# Editing an antibody Fv against an RNA polymerase sigma factor

The target is a Sigma-70 family RNA polymerase sigma factor from *Actinoplanes italicus*, possibly just one domain of it.

Target sequence: MPDVRVDSVDGPVTQRAAMLSALSALTSRQRAVIVLRFFCDLSVEQAAVELNCTAGTVKSQTSKALQAMRTAMTGEEAEVHRG

Starting Fv, with each chain numbered sequentially: VH: QVQLQESGAELVRPGASVKLSCKASGYTYTDYYFNWVKQRPGQGLEWIGNITASTGKTNYNQKFKDKATLTVDKSSNTAYIQLSSPTSEDSAVYYCTRPYGDIDYWGQGTTLTVSA VL: DIQLTQSPALMSASPGEKVTMTCSASSSDGDIYWYQQKPRSSPKPWIYLTSKLASGVPARFSGSGSGTSYSLTISSMEAEDAATYYCQQGFQQGPTFGGGTKLELK

Structure prediction before any mutation:
């Protein structure tokens, strides 16, 4: 199952592969935040309740997770392009 | 202003069940969980468990799962901790805490004394 | 199974001295919170999200760290800073507290 929320429109196969790979790069905590915020469409406060943390922690972990995914997707796209 | 008002000090006999309370007020988001934290005299902080106000869902520290029962009255935004078969080891200050924004707010603590 | 180890358990400092205490986490990731507790009082939020000062905390306090290693620093000790400091980290499994560092005025 894809771990990043996407509207019901299919994307290119290589973009989905890069996204799945990027999600694999996340720590368990980072992945949990991404799933709750973007797949489950929970607010920051709702995610904080589910994760037993403050809203500030949800925001901080979201920022770190998105940066890690951006880095992984850039590397994944570069690898595919060369290959 | 956000407040957590805990119930008053309790003195109980061993084995006499006791229930402590924590009333939250001033929160704009009321679905947060309540944490309970134990502190014995001169010792550190131990997390007991939490309960989500809107759902009643609980998470327990394994150490306390057979000692503490957490409940909530959603209409009054009040959380409760019930301690079964109290012993002298349960004599402590019990804090409730609840997140608001970037920090956790703390109640004033309830002192429980279990005497023979 | 997150464990927080605070070091030292007990320390003292004279007025004006720089104070540093540490909090080590058994696993990386997550934000660290610090609380100040004086006798017969509840813990007070002191530093949140690793490095941000709670309201009313003097600017001489700072927090830093990442991964598994975090610290609280007082640039110049004041008498009122004598207290026990606890670090806390929590995610999914509820808050985990360190054992505390008791800071005494020398």

Every structure and binding outcome here is a computational prediction, not a measurement.

## Heavy T52D + light L49W + light G94E

Q: Heavy T52 rests against target V49, light L49 covers target G56, and light G94 grazes target N52. How do two acids and a tryptophan fare here?

A: The variant ranks far lower than the start, which remains the incumbent. No reliable pose emerges. Charge beside a valine or crowding over a glycine could be responsible.

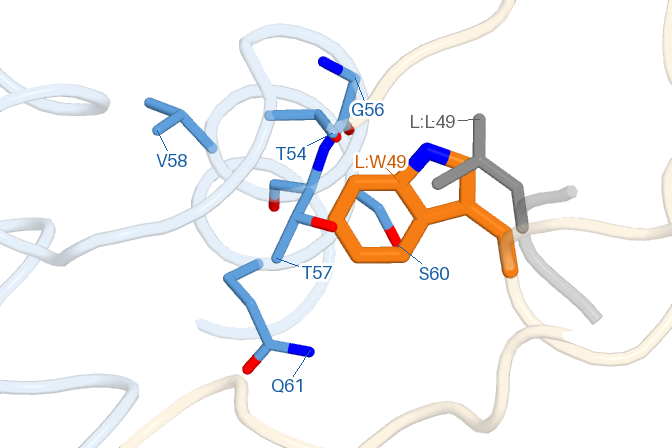
Light L49W overlaid on the earlier pose near target T54, G56 and T57, with the old side chain gray, the new one orange and target residues blue. The close-ups each come from a single predicted structure, whose polar contacts are dashed; only those that persist from model to model count as bonds in the text.

## Heavy D104E + light S28G

Q: Heavy D104 only brushes target T54, as light S28 does target R29. What comes of lengthening one and trimming the other?

A: Predicted affinity increases, and this variant becomes the incumbent. Heavy E104 remains marginal and light G28 has no steady contact. Light Q89 now leans on target R29, while light D29 loses its backbone hydrogen bond there and heavy Y32 leaves target E45. These shifts do not clearly explain the gain.

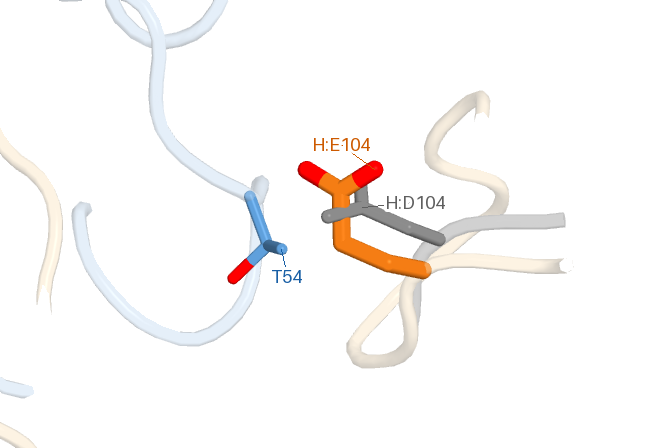
Heavy D104E beside target T54.

## Heavy D102E

Q: Heavy D102 lies against target G56, hydrogen-bonds to its backbone and forms a salt bridge with target K59. Can glutamate do the same job?

A: Predicted affinity decreases sharply, and the model finds no dependable pose. The charge is unchanged, so the extra methylene probably misplaces the carboxylate.

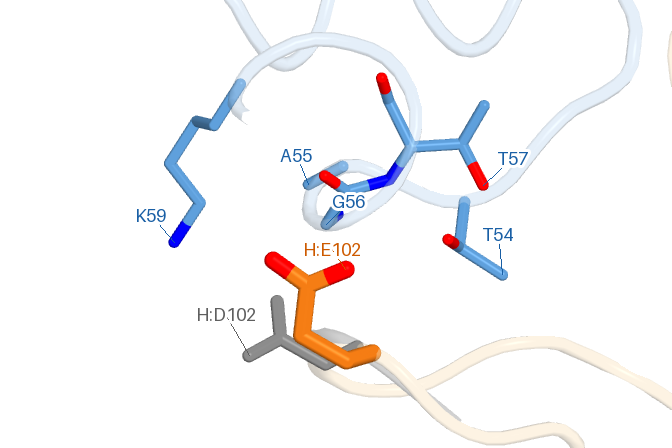
Heavy D102E overlaid on the earlier pose near target A55, G56 and K59.

## Heavy Y33F

Q: Heavy Y33 sits against target N52 and C53 and hydrogen-bonds to the latter's backbone. Does its hydroxyl matter?

A: The ranking is about level, so the incumbent stays. Phenylalanine keeps the packing and reaches target V49, as does heavy T52. The hydroxyl's bond disappears, along with that from heavy D102 to target G56. Added packing may offset these losses.

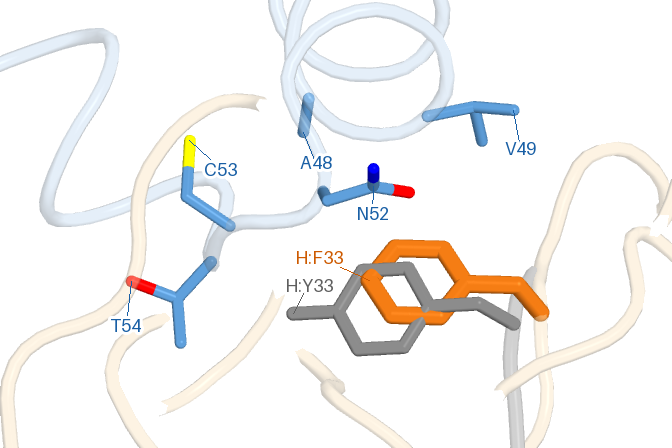
Heavy Y33F near target V49, N52 and C53.

## Light D29T + light L49G + light G94D

Q: Light D29 touches target T27, and its backbone bonds to target Q61. Light L49 covers target G56, and light G94 skims target N52. What follows from changing all three?

A: The combination is expected to hurt badly and yields no trustworthy pose. Removing the leucine may leave a gap, but the edits cannot be judged separately.

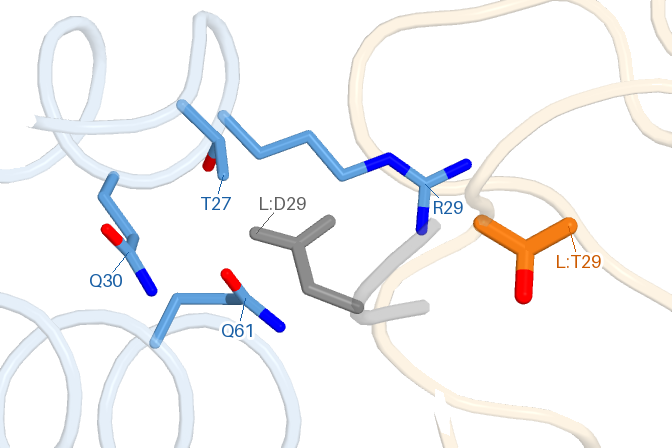
Light D29T overlaid on the earlier pose near target T27, R29 and Q61.

## Heavy N50L + light L49F + light F91Y

Q: Heavy N50 hydrogen-bonds to target N52, and light L49 meets target G56. Light F91 nestles among target R29, A32, V33, L51, C53 and T57. How does this trio do?

A: It ranks far lower, with no settled pose. Leucine cannot make asparagine's hydrogen bond, phenylalanine adds bulk, and tyrosine brings a hydroxyl into a largely nonpolar pocket. Any of these could contribute.

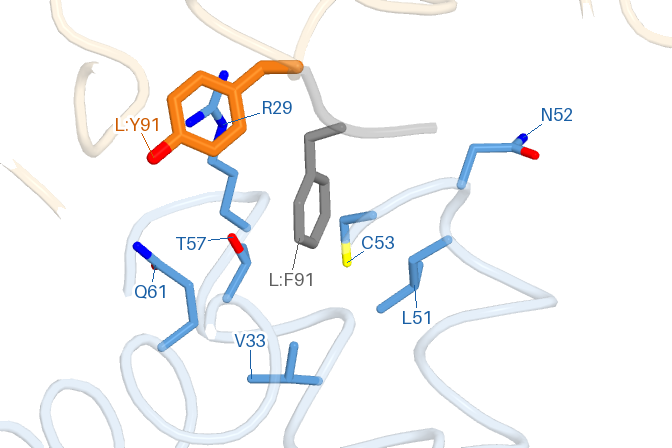
Light F91Y overlaid on the earlier pose near target R29, V33, L51 and C53.

## Light Y33S + light L49N + light Q89Y

Q: Light Y33 hydrogen-bonds to target T54 and T57, light L49 lies over target G56, and light Q89 packs and bonds with target R29. Can other polar residues stand in?

A: Predicted affinity decreases steeply, leaving no credible pose. Serine is probably too short to replace tyrosine's bonds, though the other edits may matter as much.

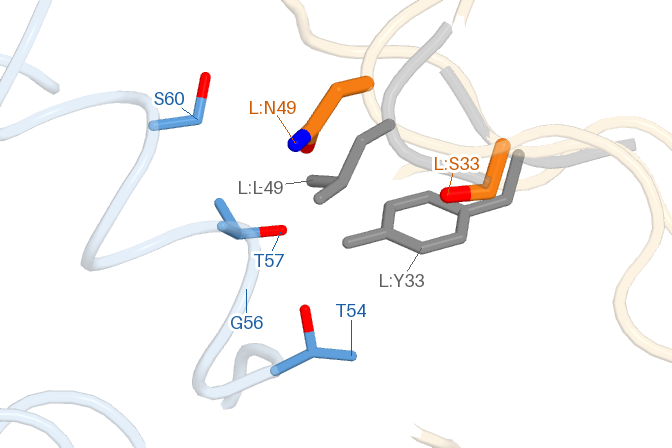
Light L49N + light Y33S near target T54, G56 and T57.

## Heavy N50H + heavy D102I + light D31F

Q: Heavy N50 bonds to target N52, and heavy D102 holds target G56 and K59. Light D31 hydrogen-bonds to target S60 and Q61 and pairs with target K64. What do a histidine and two nonpolar residues bring?

A: These edits are expected to hurt severely, and the pose becomes uncertain. Removing the acidic partners of both lysines is a plausible cause.

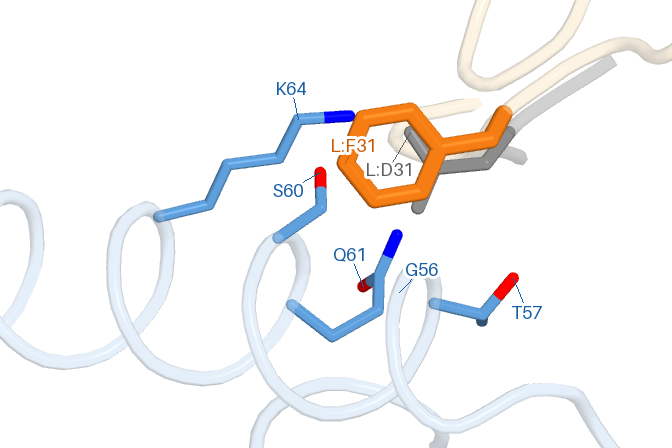
Light D31F overlaid on the earlier pose near target S60, Q61 and K64.

## Light D29H

Q: Light D29 contacts target T27 and bonds to target Q61 through its own backbone. Is its side chain free to vary?

A: Histidine ranks far lower and gives no reliable pose. The old contacts hardly explain this. A small acid may suit the vicinity of positively charged target R29, or help shape CDR-L1.

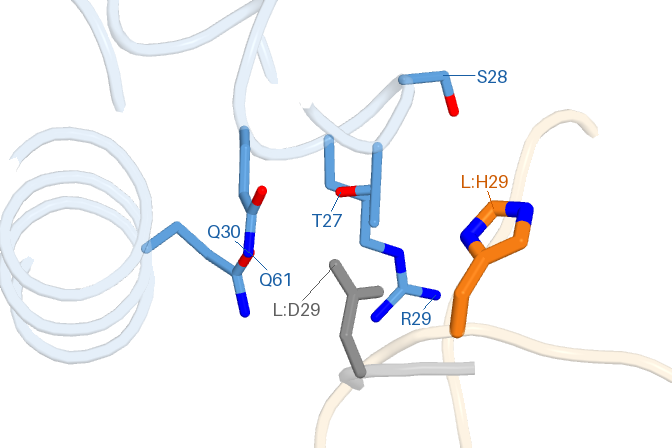
Light D29H overlaid on the earlier pose near target T27, R29 and Q61.

## Light G30A + light G90M + light Q93D

Q: Light G30 grazes target R29, Q61 and K64, light G90 grazes target N52 and C53, and light Q93 has no steady partner. What happens when both glycines gain side chains and the glutamine becomes an acid?

A: The set is expected to help, and it becomes the incumbent. Light M90 settles against target C53 and T54, light A30 stays marginal, and light D93 makes no lasting contact. Light Q89 loses its packing with target R29. Methionine filling spare room is the likeliest explanation, though it is not tested alone.

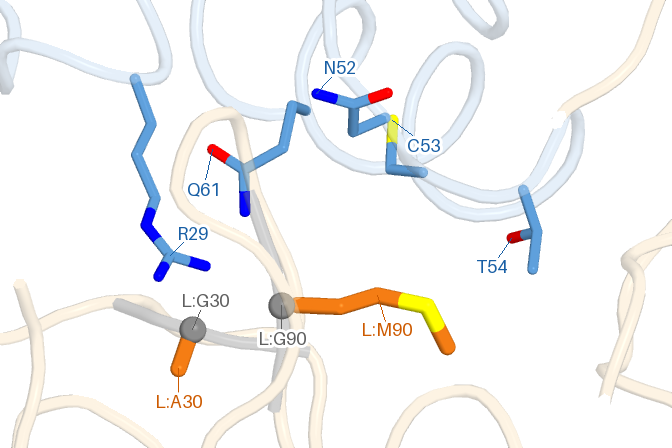
Light G90M + light G30A near target R29, C53, T54 and Q61.

## Light D29E + light F91L

Q: Light D29 still contacts target T27 and Q61, and light F91 fills the pocket around target V33 and L51. Do chemically similar residues serve?

A: Predicted affinity decreases greatly. Both new side chains barely reach the target. Light Q89 loses its bond to target R29, and light Q92 its bond to target L51. New contacts from heavy Y32 and light M90 do not compensate. The pocket may need the aromatic ring, but the longer acid could also be at fault.

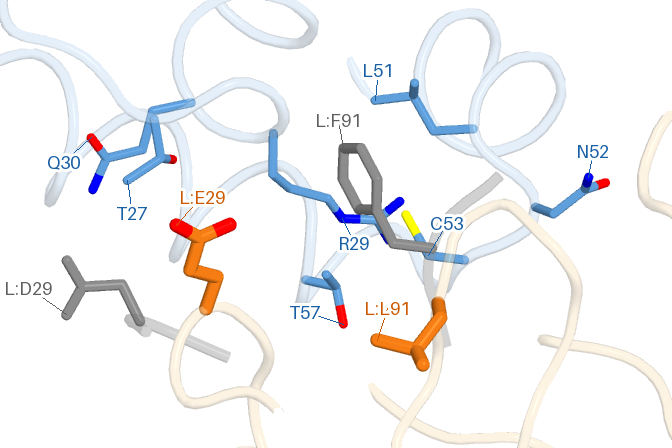
Light F91L + light D29E near target T27, R29, L51 and C53.

## Light Q92L

Q: Light Q92 rests on target L51, and its backbone hydrogen-bonds to target L51 and N52. What does leucine change?

A: Predicted affinity is essentially unchanged, and glutamine stays. Every contact persists, presumably because the bonds use the main chain and either side chain can pack.

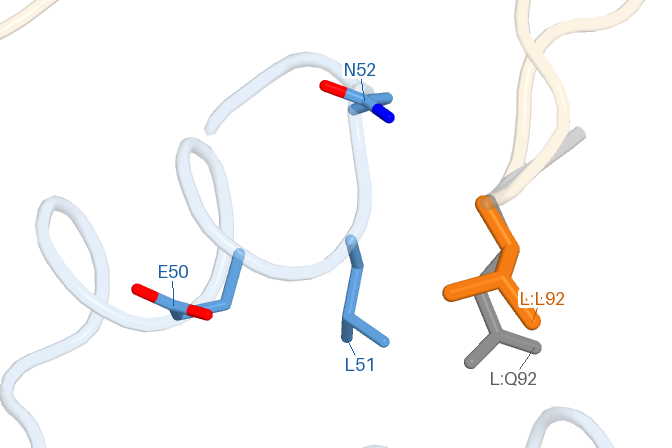
Light Q92L near target L51 and N52.

## Heavy G101P + heavy I103T + light A30V

Q: Heavy G101 makes backbone-to-backbone bonds with target A55 and G56. Heavy I103 brushes target T54, and light A30 brushes target R29, Q61 and K64. How is this set received?

A: It ranks far lower, without a convincing pose. Proline is the main suspect, since it lacks a backbone NH and restricts the loop, but it is not isolated.

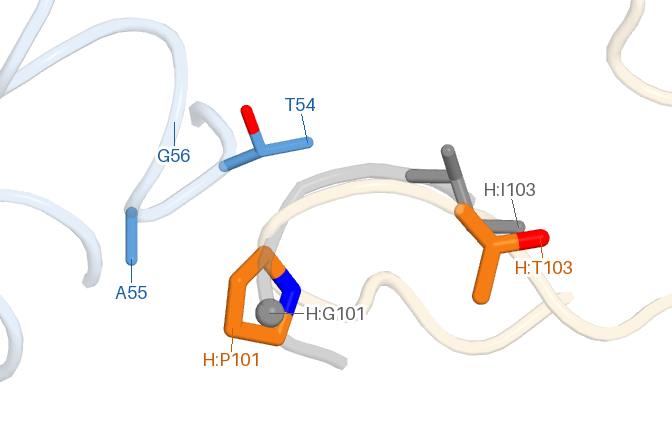
Heavy G101P + heavy I103T overlaid on the earlier pose near target T54, A55 and G56.

## Light L49F

Q: Light L49 lies on target G56. What does an aromatic ring do here on its own?

A: It is expected to hurt substantially. Phenylalanine still touches target G56, but heavy D102 loses its hold on target G56 and K59. The ring probably crowds out that aspartate.

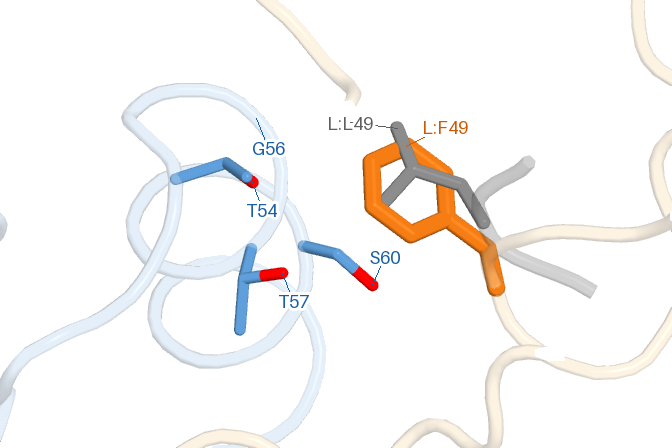
Light L49F near target T54, G56 and T57.

## Light A30L

Q: Light A30 makes only glancing contact with target R29, Q61 and K64. How does leucine compare?

A: The variant ranks higher and takes over as incumbent. Light L30 packs against target R29, and its backbone bonds to target K64. Leucine is probably long enough to reach the nonpolar stem of the arginine.

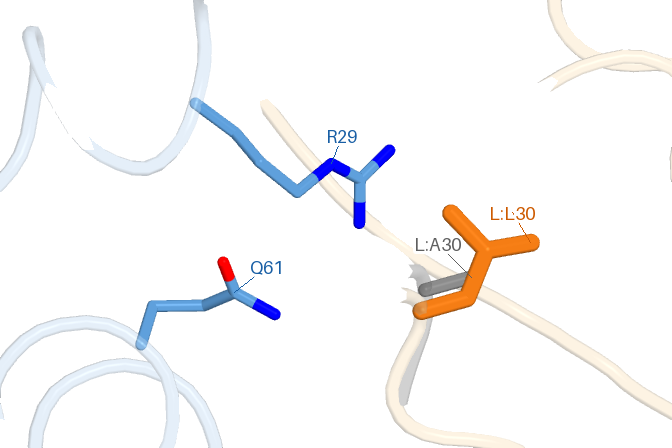
Light A30L near target R29 and Q61.

## Heavy D102R

Q: Heavy D102 still bonds to target G56 and pairs with target K59. What if its charge is reversed?

A: Predicted affinity decreases drastically, and no dependable pose remains. Arginine is probably both too long and repelled by the lysine.

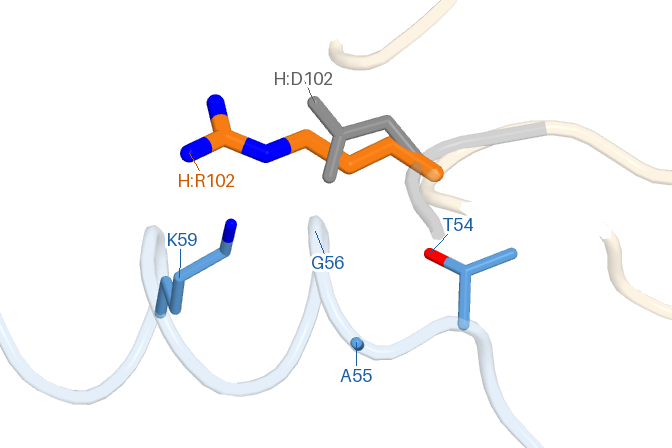
Heavy D102R overlaid on the earlier pose near target G56 and K59.

## Heavy D102H

Q: Can histidine, compact and able to hydrogen-bond, take over from heavy D102 at target G56 and K59?

A: It ranks lower, though less dramatically than arginine. It keeps the packing on target G56 but loses the hydrogen bond and salt bridge. With the glutamate result, this suggests that both short reach and negative charge matter.

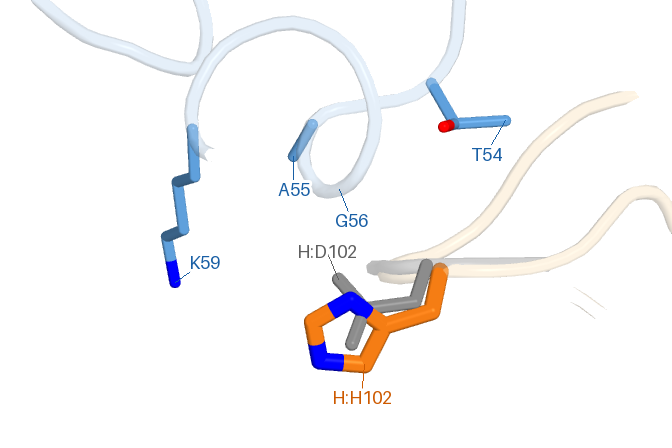
Heavy D102H near target A55, G56 and K59.

## Heavy D31G + heavy Y33V + heavy T52N

Q: Heavy D31 and T52 skim target V49, while heavy Y33 packs on target N52 and C53 and bonds to the latter. What does remodelling this patch do?

A: The variant ranks about the same, so the incumbent holds. All three new residues touch only faintly. Heavy Y29, Y32 and P99 gain packing on target E45, V49 and C53 respectively, perhaps replacing the tyrosine's contribution.

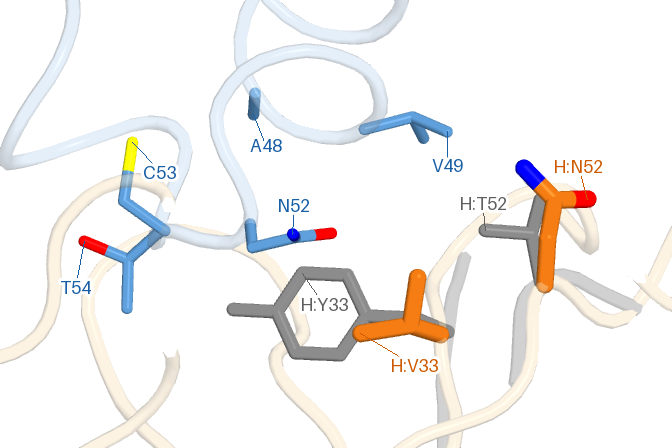
Heavy Y33V + heavy T52N near target V49, N52 and C53.

## The resulting design

The best design carries heavy D104E + light S28G + light G30L + light G90M + light Q93D. It ranks far higher than the start, with a moderately confident predicted interface.

Final Fv: VH: QVQLQESGAELVRPGASVKLSCKASGYTYTDYYFNWVKQRPGQGLEWIGNITASTGKTNYNQKFKDKATLTVDKSSNTAYIQLSSPTSEDSAVYYCTRPYGDIEYWGQGTTLTVSA VL: DIQLTQSPALMSASPGEKVTMTCSASSGDLDIYWYQQKPRSSPKPWIYLTSKLASGVPARFSGSGSGTSYSLTISSMEAEDAATYYCQQMFQDGPTFGGGTKLELK

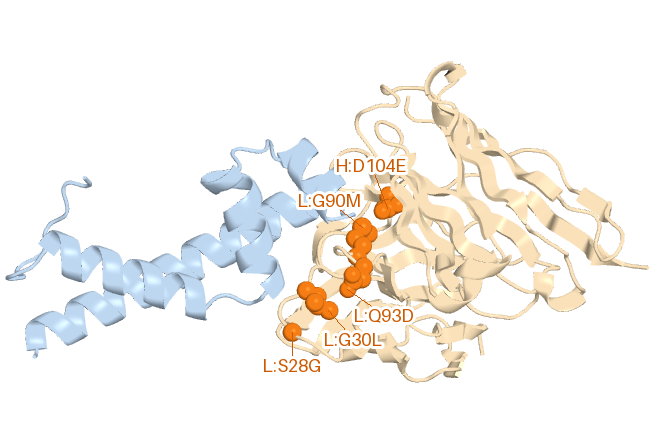
The final complex, with the target pale blue, the binder pale orange and side chains that differ from the start as orange spheres.

## What this target wants

The predictions favor a close fit where the target's N52–T54 loop enters a helix. Heavy G101 bonds to the backbone there, and heavy D102 supplies a short acid for target G56 and K59. Light L49 works best as leucine among the residues tried, and light D29 as aspartate.

They also favor nonpolar side chains in spare room: light L30 against target R29 and, less certainly, light M90 against target C53 and T54. Light F91 in its pocket, light Y33 at target T54 and T57, and light D31 at target S60, Q61 and K64 all look worth keeping, although each is changed only alongside other edits.

Heavy Y33 and light Q92 appear more forgiving. The predictions argue against replacing heavy D102 even with glutamate, putting a ring at light 29 or 49, and probably placing proline at heavy 101.